# Designing a minibinder for a RimJ/RimL family N-acetyltransferase

The target is a RimJ/RimL family protein N-acetyltransferase from Micromonosporaceae.

Target sequence: MIELRRWVAADVPALVDAYADPVLRAGTRLHCTTPAEASAWIAMHDEGWAAGTRYGFAVVKDALVLGTVALKRPDPAGPRGEVGYWTVAAARGRGVAPRAVGLLTGWAFVEFPGLAAIDLFHRLGNPASCRVAVKSGYRYAETLPPEAPGRDGGHRHVRARGAAANPGQAVPAPGRVVL

Starting binder: MARARRRLRRIRERLRRERLSPAARAAAERAYRALIAEILREQIGSDSVRMEDGPDPATGRLVFVIRLDGSGYDRVA

The predicted pose of the binder on its target:
Amino acid sequence: MIELRRWVAADVPALVDAYADPVLRAGTRLHCTTPAEASAWIAMHDEGWAAGTRYGFAVVKDALVLGTVALKRPDPAGPRGEVGYWTVAAARGRGVAPRAVGLLTGWAFVEFPGLAAIDLFHRLGNPASCRVAVKSGYRYAETLPPEAPGRDGGHRHVRARGAAANPGQAVPAPGRVVL
Amino acid sequence: MARARRRLRRIRERLRRERLSPAARAAAERAYRALIAEILREQIGSDSVRMEDGPDPATGRLVFVIRLDGSGYDRVA
Repeated sequence: MIELRRWVAADVPALVDAYADPVLRAGTRLHCTTPAEASAWIAMHDEGWAAGTRYGFAVVKDALVLGTVALKRPDPAGPRGEVGYWTVAAARGRGVAPRAVGLLTGWAFVEFPGLAAIDLFHRLGNPASCRVAVKSGYRYAETLPPEAPGRDGGHRHVRARGAAANPGQAVPAPGRVVL
Repeated sequence: MARARRRLRRIRERLRRERLSPAARAAAERAYRALIAEILREQIGSDSVRMEDGPDPATGRLVFVIRLDGSGYDRVA
């Protein structure tokens, strides 16, 4: 049983615990390493909900916080969004992320009539996220150049309104998941 | 699906525009959540999709509660 719910103040200890994992910190820009930082992170999500620019959910199973999934809409009137997510170390490899991303995506297209497409980005060195994108129906769209010398490039995957979990999707390049 | 989406649009407009009593607002919000869940169940092909109140209803945001069997995530995706 997976639930998506709003982040609440009672989740502060779970956020701090999650960010004790250096893998999570390496994959994220904002870090909740103290209760004050976790409270600020929750407040940012509350502000995003109010402004219509970010819709963050806690991913919960059996009363345990297993991660987050969020829809970003920097232009709330615009046709595009972006999905971001992470899972705690103990939840990885168990289908949590694809389910959470899929649920968020379904909700987003029902909730926002003007939303036409959602992007999912990942670095080339993150094949797990590529698998999450494919399993969530996010079709490969393009390879992106590195932001700086010595850094990985990335993928942009996309899911458009009304797209099925894709028949006939192009096979990813060698060295990635081959379907 | 078109009928449910028209009802959803009408309830959104009602919640946005009308001055509703607390009881009428709560009822409209329940109907809103039920319609979202109905649309999601049809899109996913699973009868186990539910919308429930979250641990902090003071934020006023809907909480998705999805109950799927072990293979259900493929249908959501």

All structures here are computed models of the complex, and all outcomes are predictions drawn from them rather than measurements.

## The binder's second helix and second strand

The binder's Leu40, in helix 2, rests against the target's Gly106 and Trp107. What does L40Q do?

Prediction: The variant scores below the starting design, which remains the incumbent. It has no reliable modelled position on the target. A polar amide probably suits this nonpolar patch poorly.

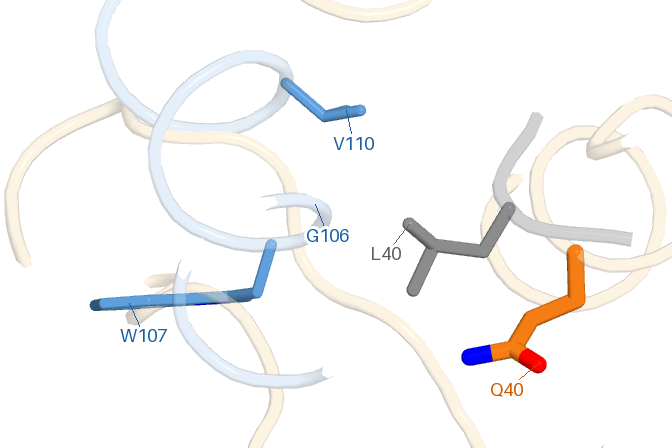
L40Q on the earlier design's pose near target Gly106, Trp107 and Val110, with the old side chain gray, the new orange and the target blue. Here and below, any dashes link polar atoms that lie close in one sampled model; the description keeps to bonds found in a majority of the models.

In strand 2, the binder's Arg67 lies against the target's Met1. How does R67Q fare?

Prediction: The mutation is predicted to be damaging, and the docking becomes uncertain. Arginine's reach or its charge may matter here, since glutamine is shorter and neutral.

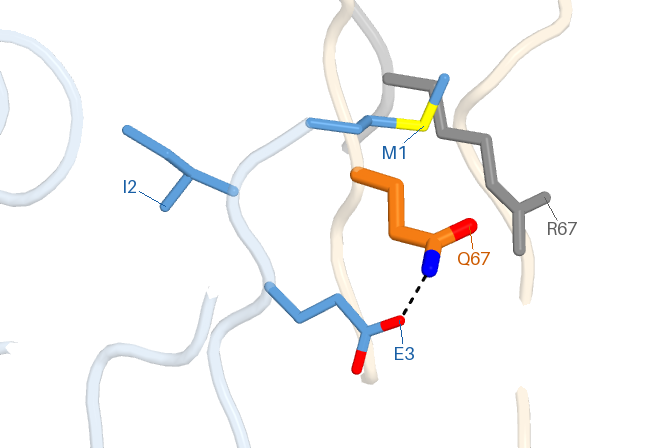
R67Q with target Met1, Ile2 and Glu3.

The binder's Arg61 sits in a loop near the like-charged target Arg6, while its Phe64, in strand 2, contacts target Phe57 and Trp107. What happens when both change along with Arg67, in R61G+F64Y+R67Q?

Prediction: This variant scores below the incumbent and yields no dependable complex. R67Q is unfavorable alone, so the result says little about the other two mutations.

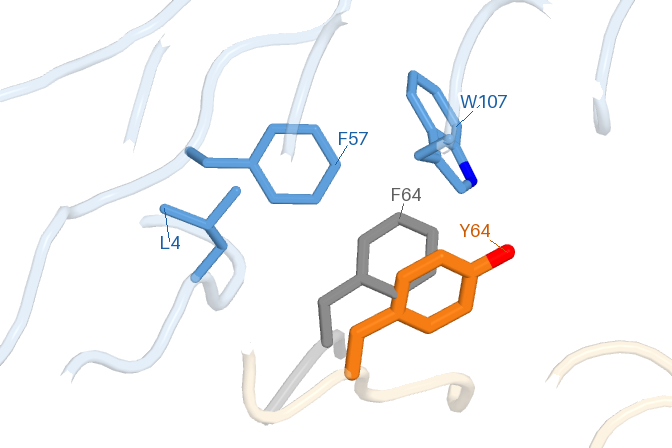
F64Y on the earlier design's pose, with target Leu4, Phe57 and Trp107.

## Around the target's N-terminus and Leu103

Gly70, in the binder's helix 3, has no consistent contact with the target. Does G70P matter?

Prediction: It scores far above the starting design and becomes the incumbent. Pro70 only grazes target Met1, but binder Tyr73 gains hydrogen bonds to the backbone of target Met1 and Ile2, and binder Ile36 now meets target Glu111. Proline restricts a backbone that glycine leaves flexible, which may hold helix 3 in a useful position.

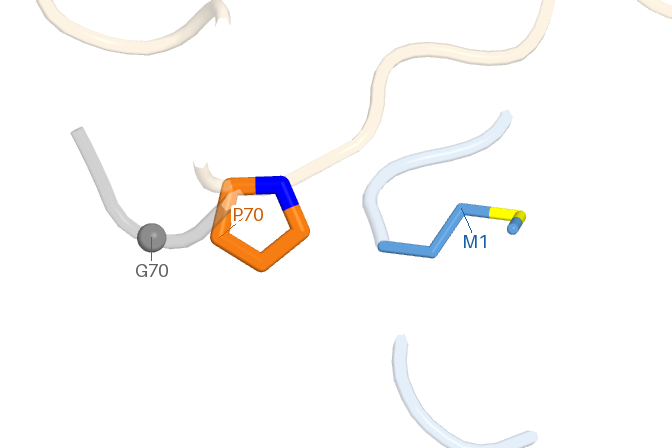
G70P beside target Met1, with the old binder laid onto the new pose.

The binder's Ile44, in helix 2, brushes target Leu103, and its Pro70 brushes target Met1. Its Tyr73 makes those backbone hydrogen bonds and leans on target Ile2 and Arg99. What follows from I44M+P70R+Y73H?

Prediction: The combination is predicted to be strongly damaging. Met44 presses against target Leu103, but neither Arg70 nor His73 holds a contact. Binder Ile36, Val65 and Val76 lose their packing with target Glu111, Arg5 and Arg99, respectively. Helix 3 may have loosened, though this variant cannot apportion the blame.

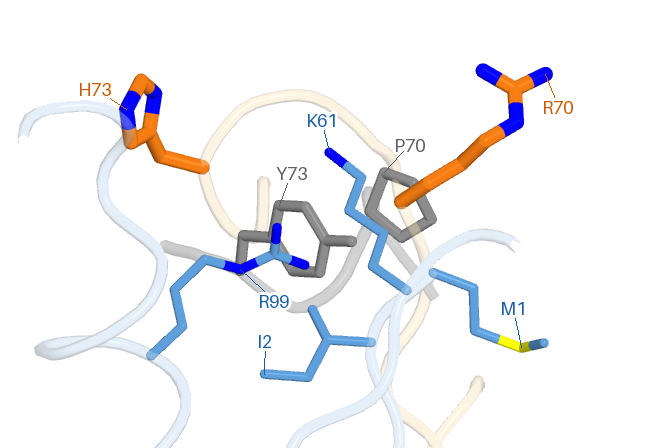
Y73H and P70R with target Met1, Ile2, Lys61 and Arg99.

In the incumbent, Arg67 lies along target Met1 and Glu3, forming a salt bridge with the latter. Binder Ile44 and the loop residue Asp69 lightly touch target Leu103 and Met1, respectively. What about I44Q+R67F+D69N?

Prediction: The variant scores far below the incumbent, with no trustworthy placement. Phenylalanine cannot form the salt bridge, a plausible cost that echoes R67Q, but the other mutations may contribute.

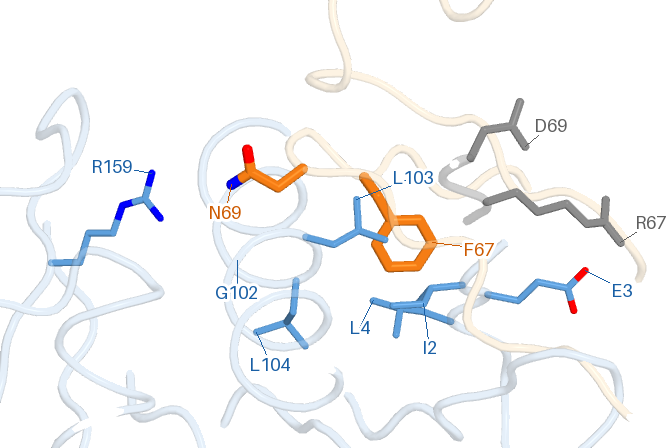
R67F and D69N on the earlier design's pose, with target residues including Ile2, Glu3, Leu4 and Leu103.

What does I44M do alone, at that glancing contact between binder Ile44 and target Leu103?

Prediction: It is predicted to be very damaging. Met44 makes fuller contact with Leu103, while binder Ile36 loses target Glu111. The longer side chain may shift helix 2, so that a local gain costs a contact elsewhere.

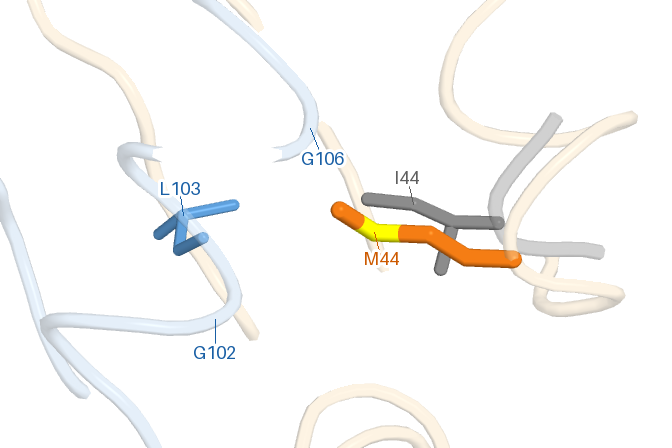
I44M with target Gly102, Leu103 and Gly106.

The binder's Leu68, in strand 2, shares a backbone hydrogen bond with target Ile2. How does L68Q compare?

Prediction: It scores far below the incumbent. Gln68 keeps the backbone bond and touches target Leu103, but binder Tyr73 loses its hydrogen bonds to the target's N-terminal backbone, and binder Ile36 parts from target Glu111. A polar group in this hydrophobic neighborhood probably disturbs how the binder sits.

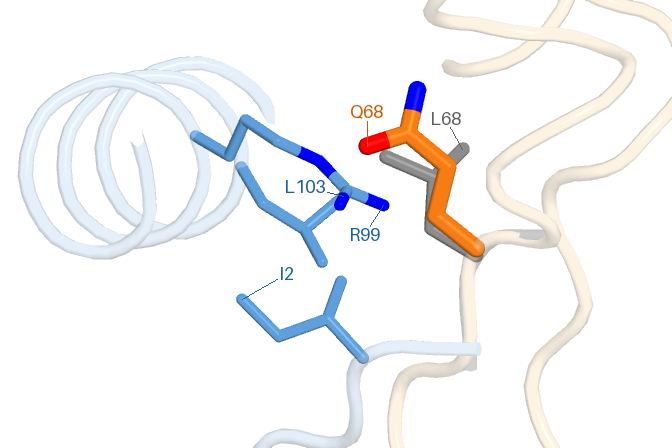
L68Q with target Ile2, Arg99 and Leu103.

## The binder's loops and helical face

The binder's Ser48 lies in a loop without a lasting target contact. What comes of S48G?

Prediction: The mutation is predicted to be advantageous and is carried forward. Gly48 makes no steady contact either, and binder Tyr73 loses its hydrogen bond to target Ile2, so the contacts do not explain the gain. Glycine may let the loop turn more easily.

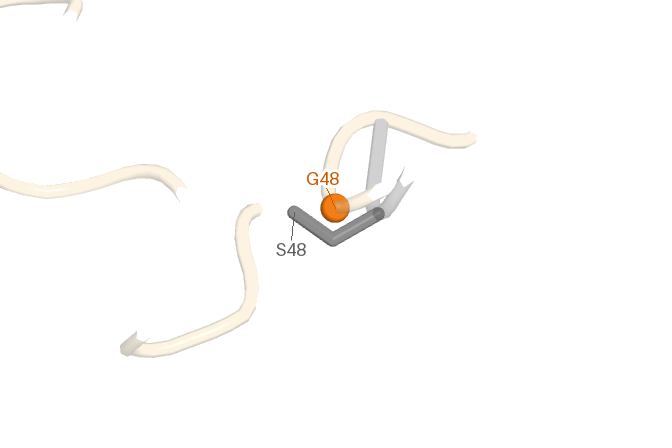
S48G, with no target residue near enough to draw.

In helix 1, the binder's Arg12 hydrogen-bonds to the backbone of target Val110 and Glu111 and rests on target Pro113. Its Arg75, in helix 3, skims target Ala165. What is the effect of R12Q+R75K?

Prediction: The pair scores far below the incumbent, and its binding position is unresolved. Both side chains get shorter, but without reliable contacts the cause stays open.

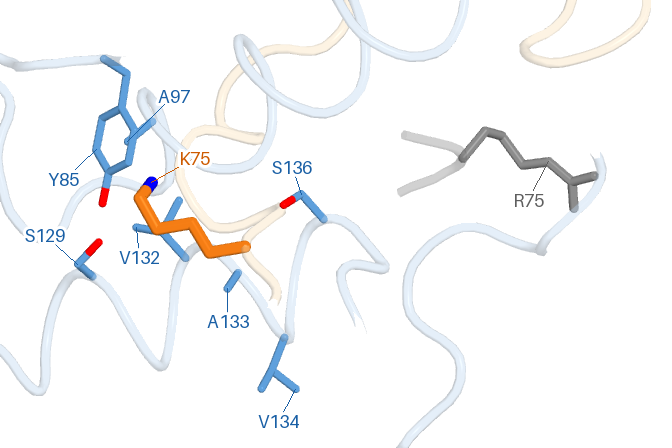
R75K on the earlier design's pose, with target residues including Ala97, Val132, Ala133 and Ser136.

Binder Leu40 now covers target Gly106, Trp107 and Val110. The binder's loop residue Val63 just reaches target Arg6, as its Arg75 does target Ala165. Where does L40M+V63G+R75K land?

Prediction: It scores above the incumbent and replaces it. Met40 covers the same patch, Lys75 still skims Ala165, and Gly63 has no stable contact. Elsewhere, binder Val49 meets target Leu103, binder Ala58 meets target Asp46, and binder Asp56 forms a salt bridge with target Arg6. A more flexible loop may settle closer, although no mutation can be credited individually.

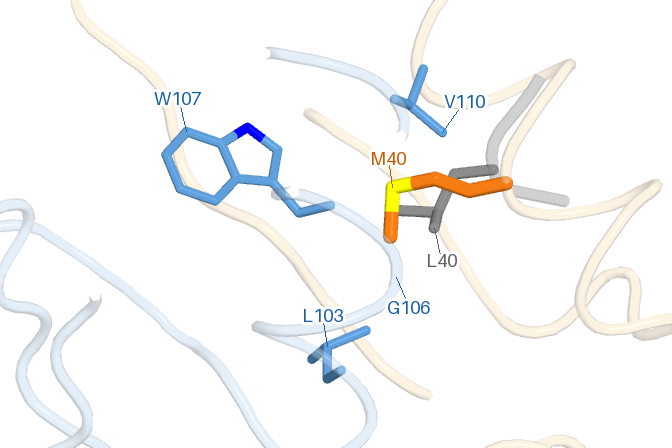
L40M with target Leu103, Gly106, Trp107 and Val110.

Binder Arg12 bonds to the backbone of target Glu111 and touches target Pro113. In helix 2, binder Tyr32 hydrogen-bonds to Glu111 and lies against it, while binder Gln43 grazes target Val110. What does R12Q+Y32K+Q43D bring?

Prediction: The set is predicted to be advantageous and joins the incumbent. Gln12 keeps the backbone bond but gives up Pro113, Lys32 forms a salt bridge with Glu111, and Asp43 remains marginal. The new charge pair is a plausible contributor. R12Q and R75K, unfavorable together earlier, are now both present, which suggests that their effect depends on the surrounding sequence.

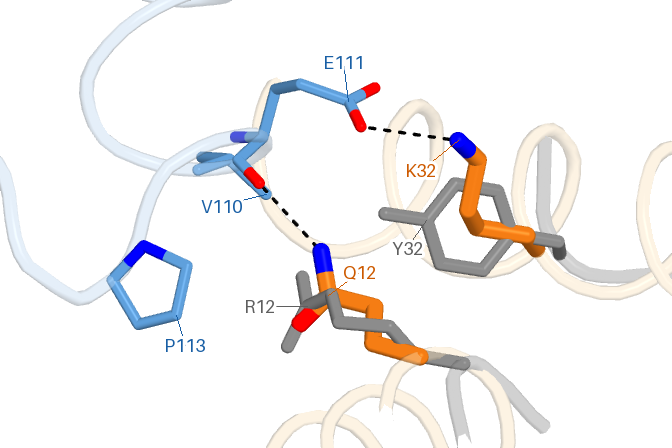
R12Q and Y32K with target Val110, Glu111 and Pro113.

With binder Met40 lying across target Gly106, Trp107 and Val110, what does M40I change?

Prediction: The variant scores below the incumbent. Ile40 touches the same residues, so the contacts alone give no reason. Shape may be responsible, because isoleucine branches next to the backbone, whereas leucine and methionine do not.

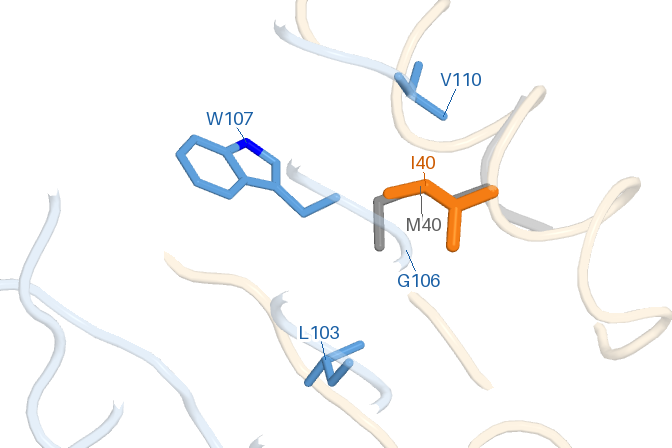
M40I with target Leu103, Gly106, Trp107 and Val110.

## Around the target's Arg6, first strand and Arg99

Neither the binder's Arg9, in helix 1, nor its loop residue Arg61 now contacts the target consistently. Does R9A+R61E make a difference?

Prediction: It scores above the incumbent, and both mutations are kept. Glu61 forms a salt bridge with target Arg6, while Ala9 makes no regular contact. Binder Pro55 and Thr59 gain contacts with target Arg5 and Asp46, respectively, although binder Phe64 loses target Trp107. Charge reversal beside Arg6 is the likelier explanation, but it is not tested alone.

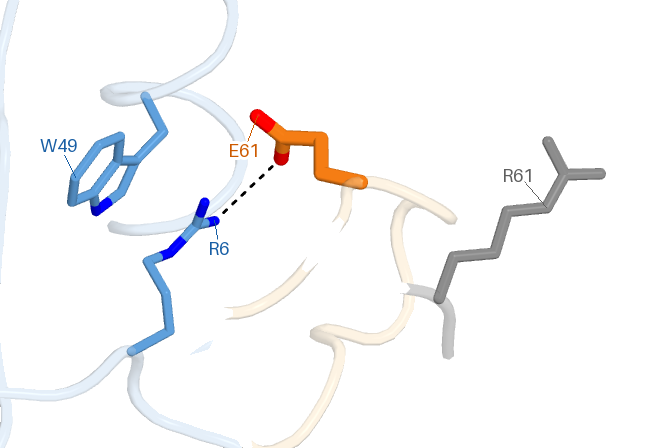
R61E with target Arg6 and Trp49, the old binder laid onto the new pose.

The binder's Val76, in helix 3, sits against target Arg99 and Gly102. How does V76N perform?

Prediction: It is predicted to be severely damaging. Asn76 holds no contact, and the interactions just gained by binder Pro55, Thr59 and Glu61 disappear. A small nonpolar side chain here may help orient the whole binder.

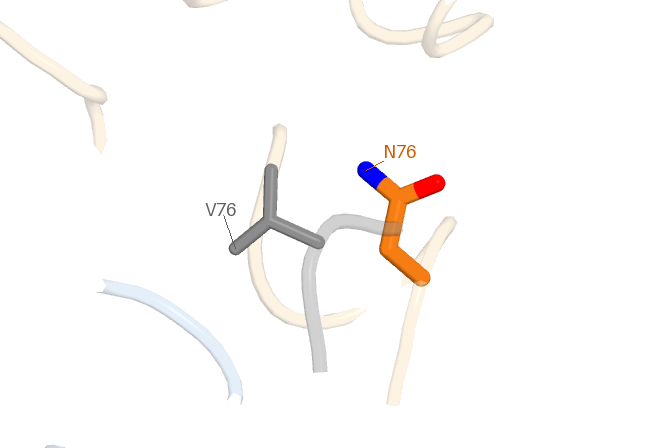
V76N with the old binder laid onto the new pose and no target residue near enough to draw.

In strand 2, binder Ile66 pairs its backbone with target Leu4 and nestles among target Phe57, Leu103 and Trp107. Binder Leu68 pairs with target Ile2 and also touches Leu103, while binder Asp69 brushes target Met1. What happens with I66Y+L68V+D69A?

Prediction: The variant scores far below the incumbent, and no convincing complex emerges. Tyrosine may be too bulky for this hydrophobic site and valine too short, though the effects cannot be separated.

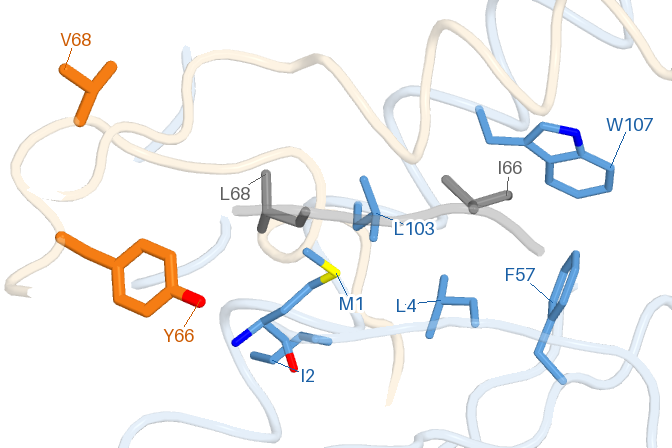
I66Y and L68V on the earlier design's pose, with target Ile2, Leu4, Phe57, Leu103 and Trp107.

Binder Gln12 bonds to the backbone of target Glu111, and binder Met51, in strand 1, rests on target Trp107. Binder Tyr73 bonds to the backbone of target Met1 and contacts target Ile2 and Arg99. What does Q12V+M51Y+Y73Q do?

Prediction: These mutations are predicted to be highly damaging, leaving the binder's placement in doubt. Valine cannot make a side-chain hydrogen bond, Tyr51 may crowd Trp107, and Gln73 lacks an aromatic ring. Any of these could contribute.

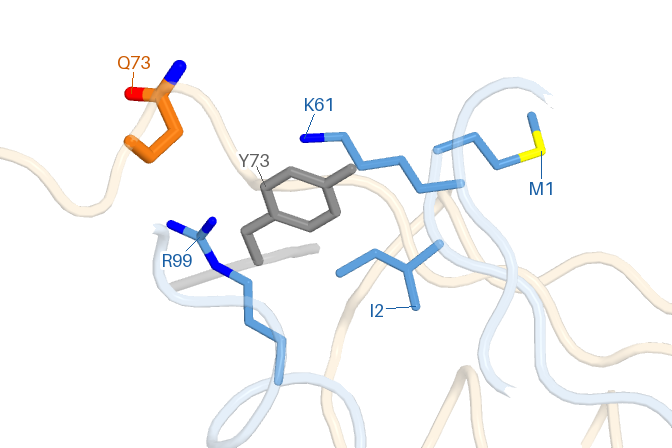
Y73Q on the earlier design's pose, with target Met1, Ile2, Lys61 and Arg99.

## The whole interface

The best design carries R9A+R12Q+Y32K+L40M+Q43D+S48G+R61E+V63G+G70P+R75K. It scores far above the start, and its interface is modelled with confidence.

Final binder: MARARRRLARIQERLRRERLSPAARAAAERAKRALIAEIMREDIGSDGVRMEDGPDPATGELGFVIRLDPSGYDKVA

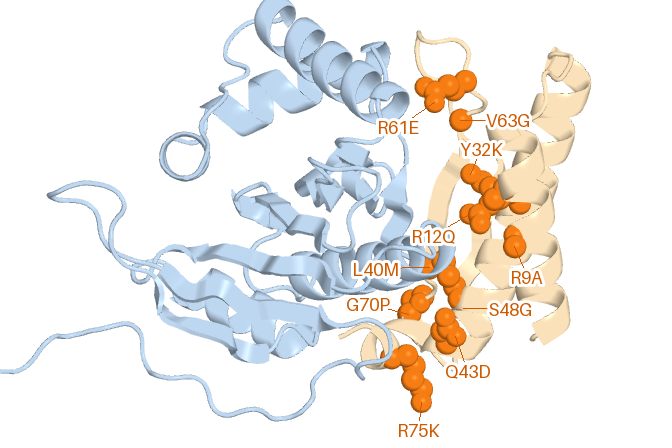
The final complex, with the target pale blue, the binder pale orange and the side chains that differ from the start as orange spheres.

The predictions favor a binder that pairs a strand with the target's Ile2 and Leu4 and covers the nonpolar surface around target Phe57, Leu103, Trp107 and Val110. Binder Ile66 and Leu68 do both jobs, supported by the hydrophobic Ile36, Ile39, Val49, Met51 and Phe64, and by methionine or leucine at position 40. In the binder's helix 3, they favor proline at 70, tyrosine at 73 and valine at 76. Glycine is preferred to serine at loop position 48.

Around this core, the favored design has complementary charges: binder Lys32, Glu61 and Arg67 meet target Glu111, Arg6 and Glu3, respectively. It also keeps a hydrogen-bond donor at binder position 12 for the backbone of target Glu111.

In the binder, the predictions argue against polar amides at 40, 68 and 76, isoleucine at 40, methionine at 44, and giving up the long, positively charged side chain at 67.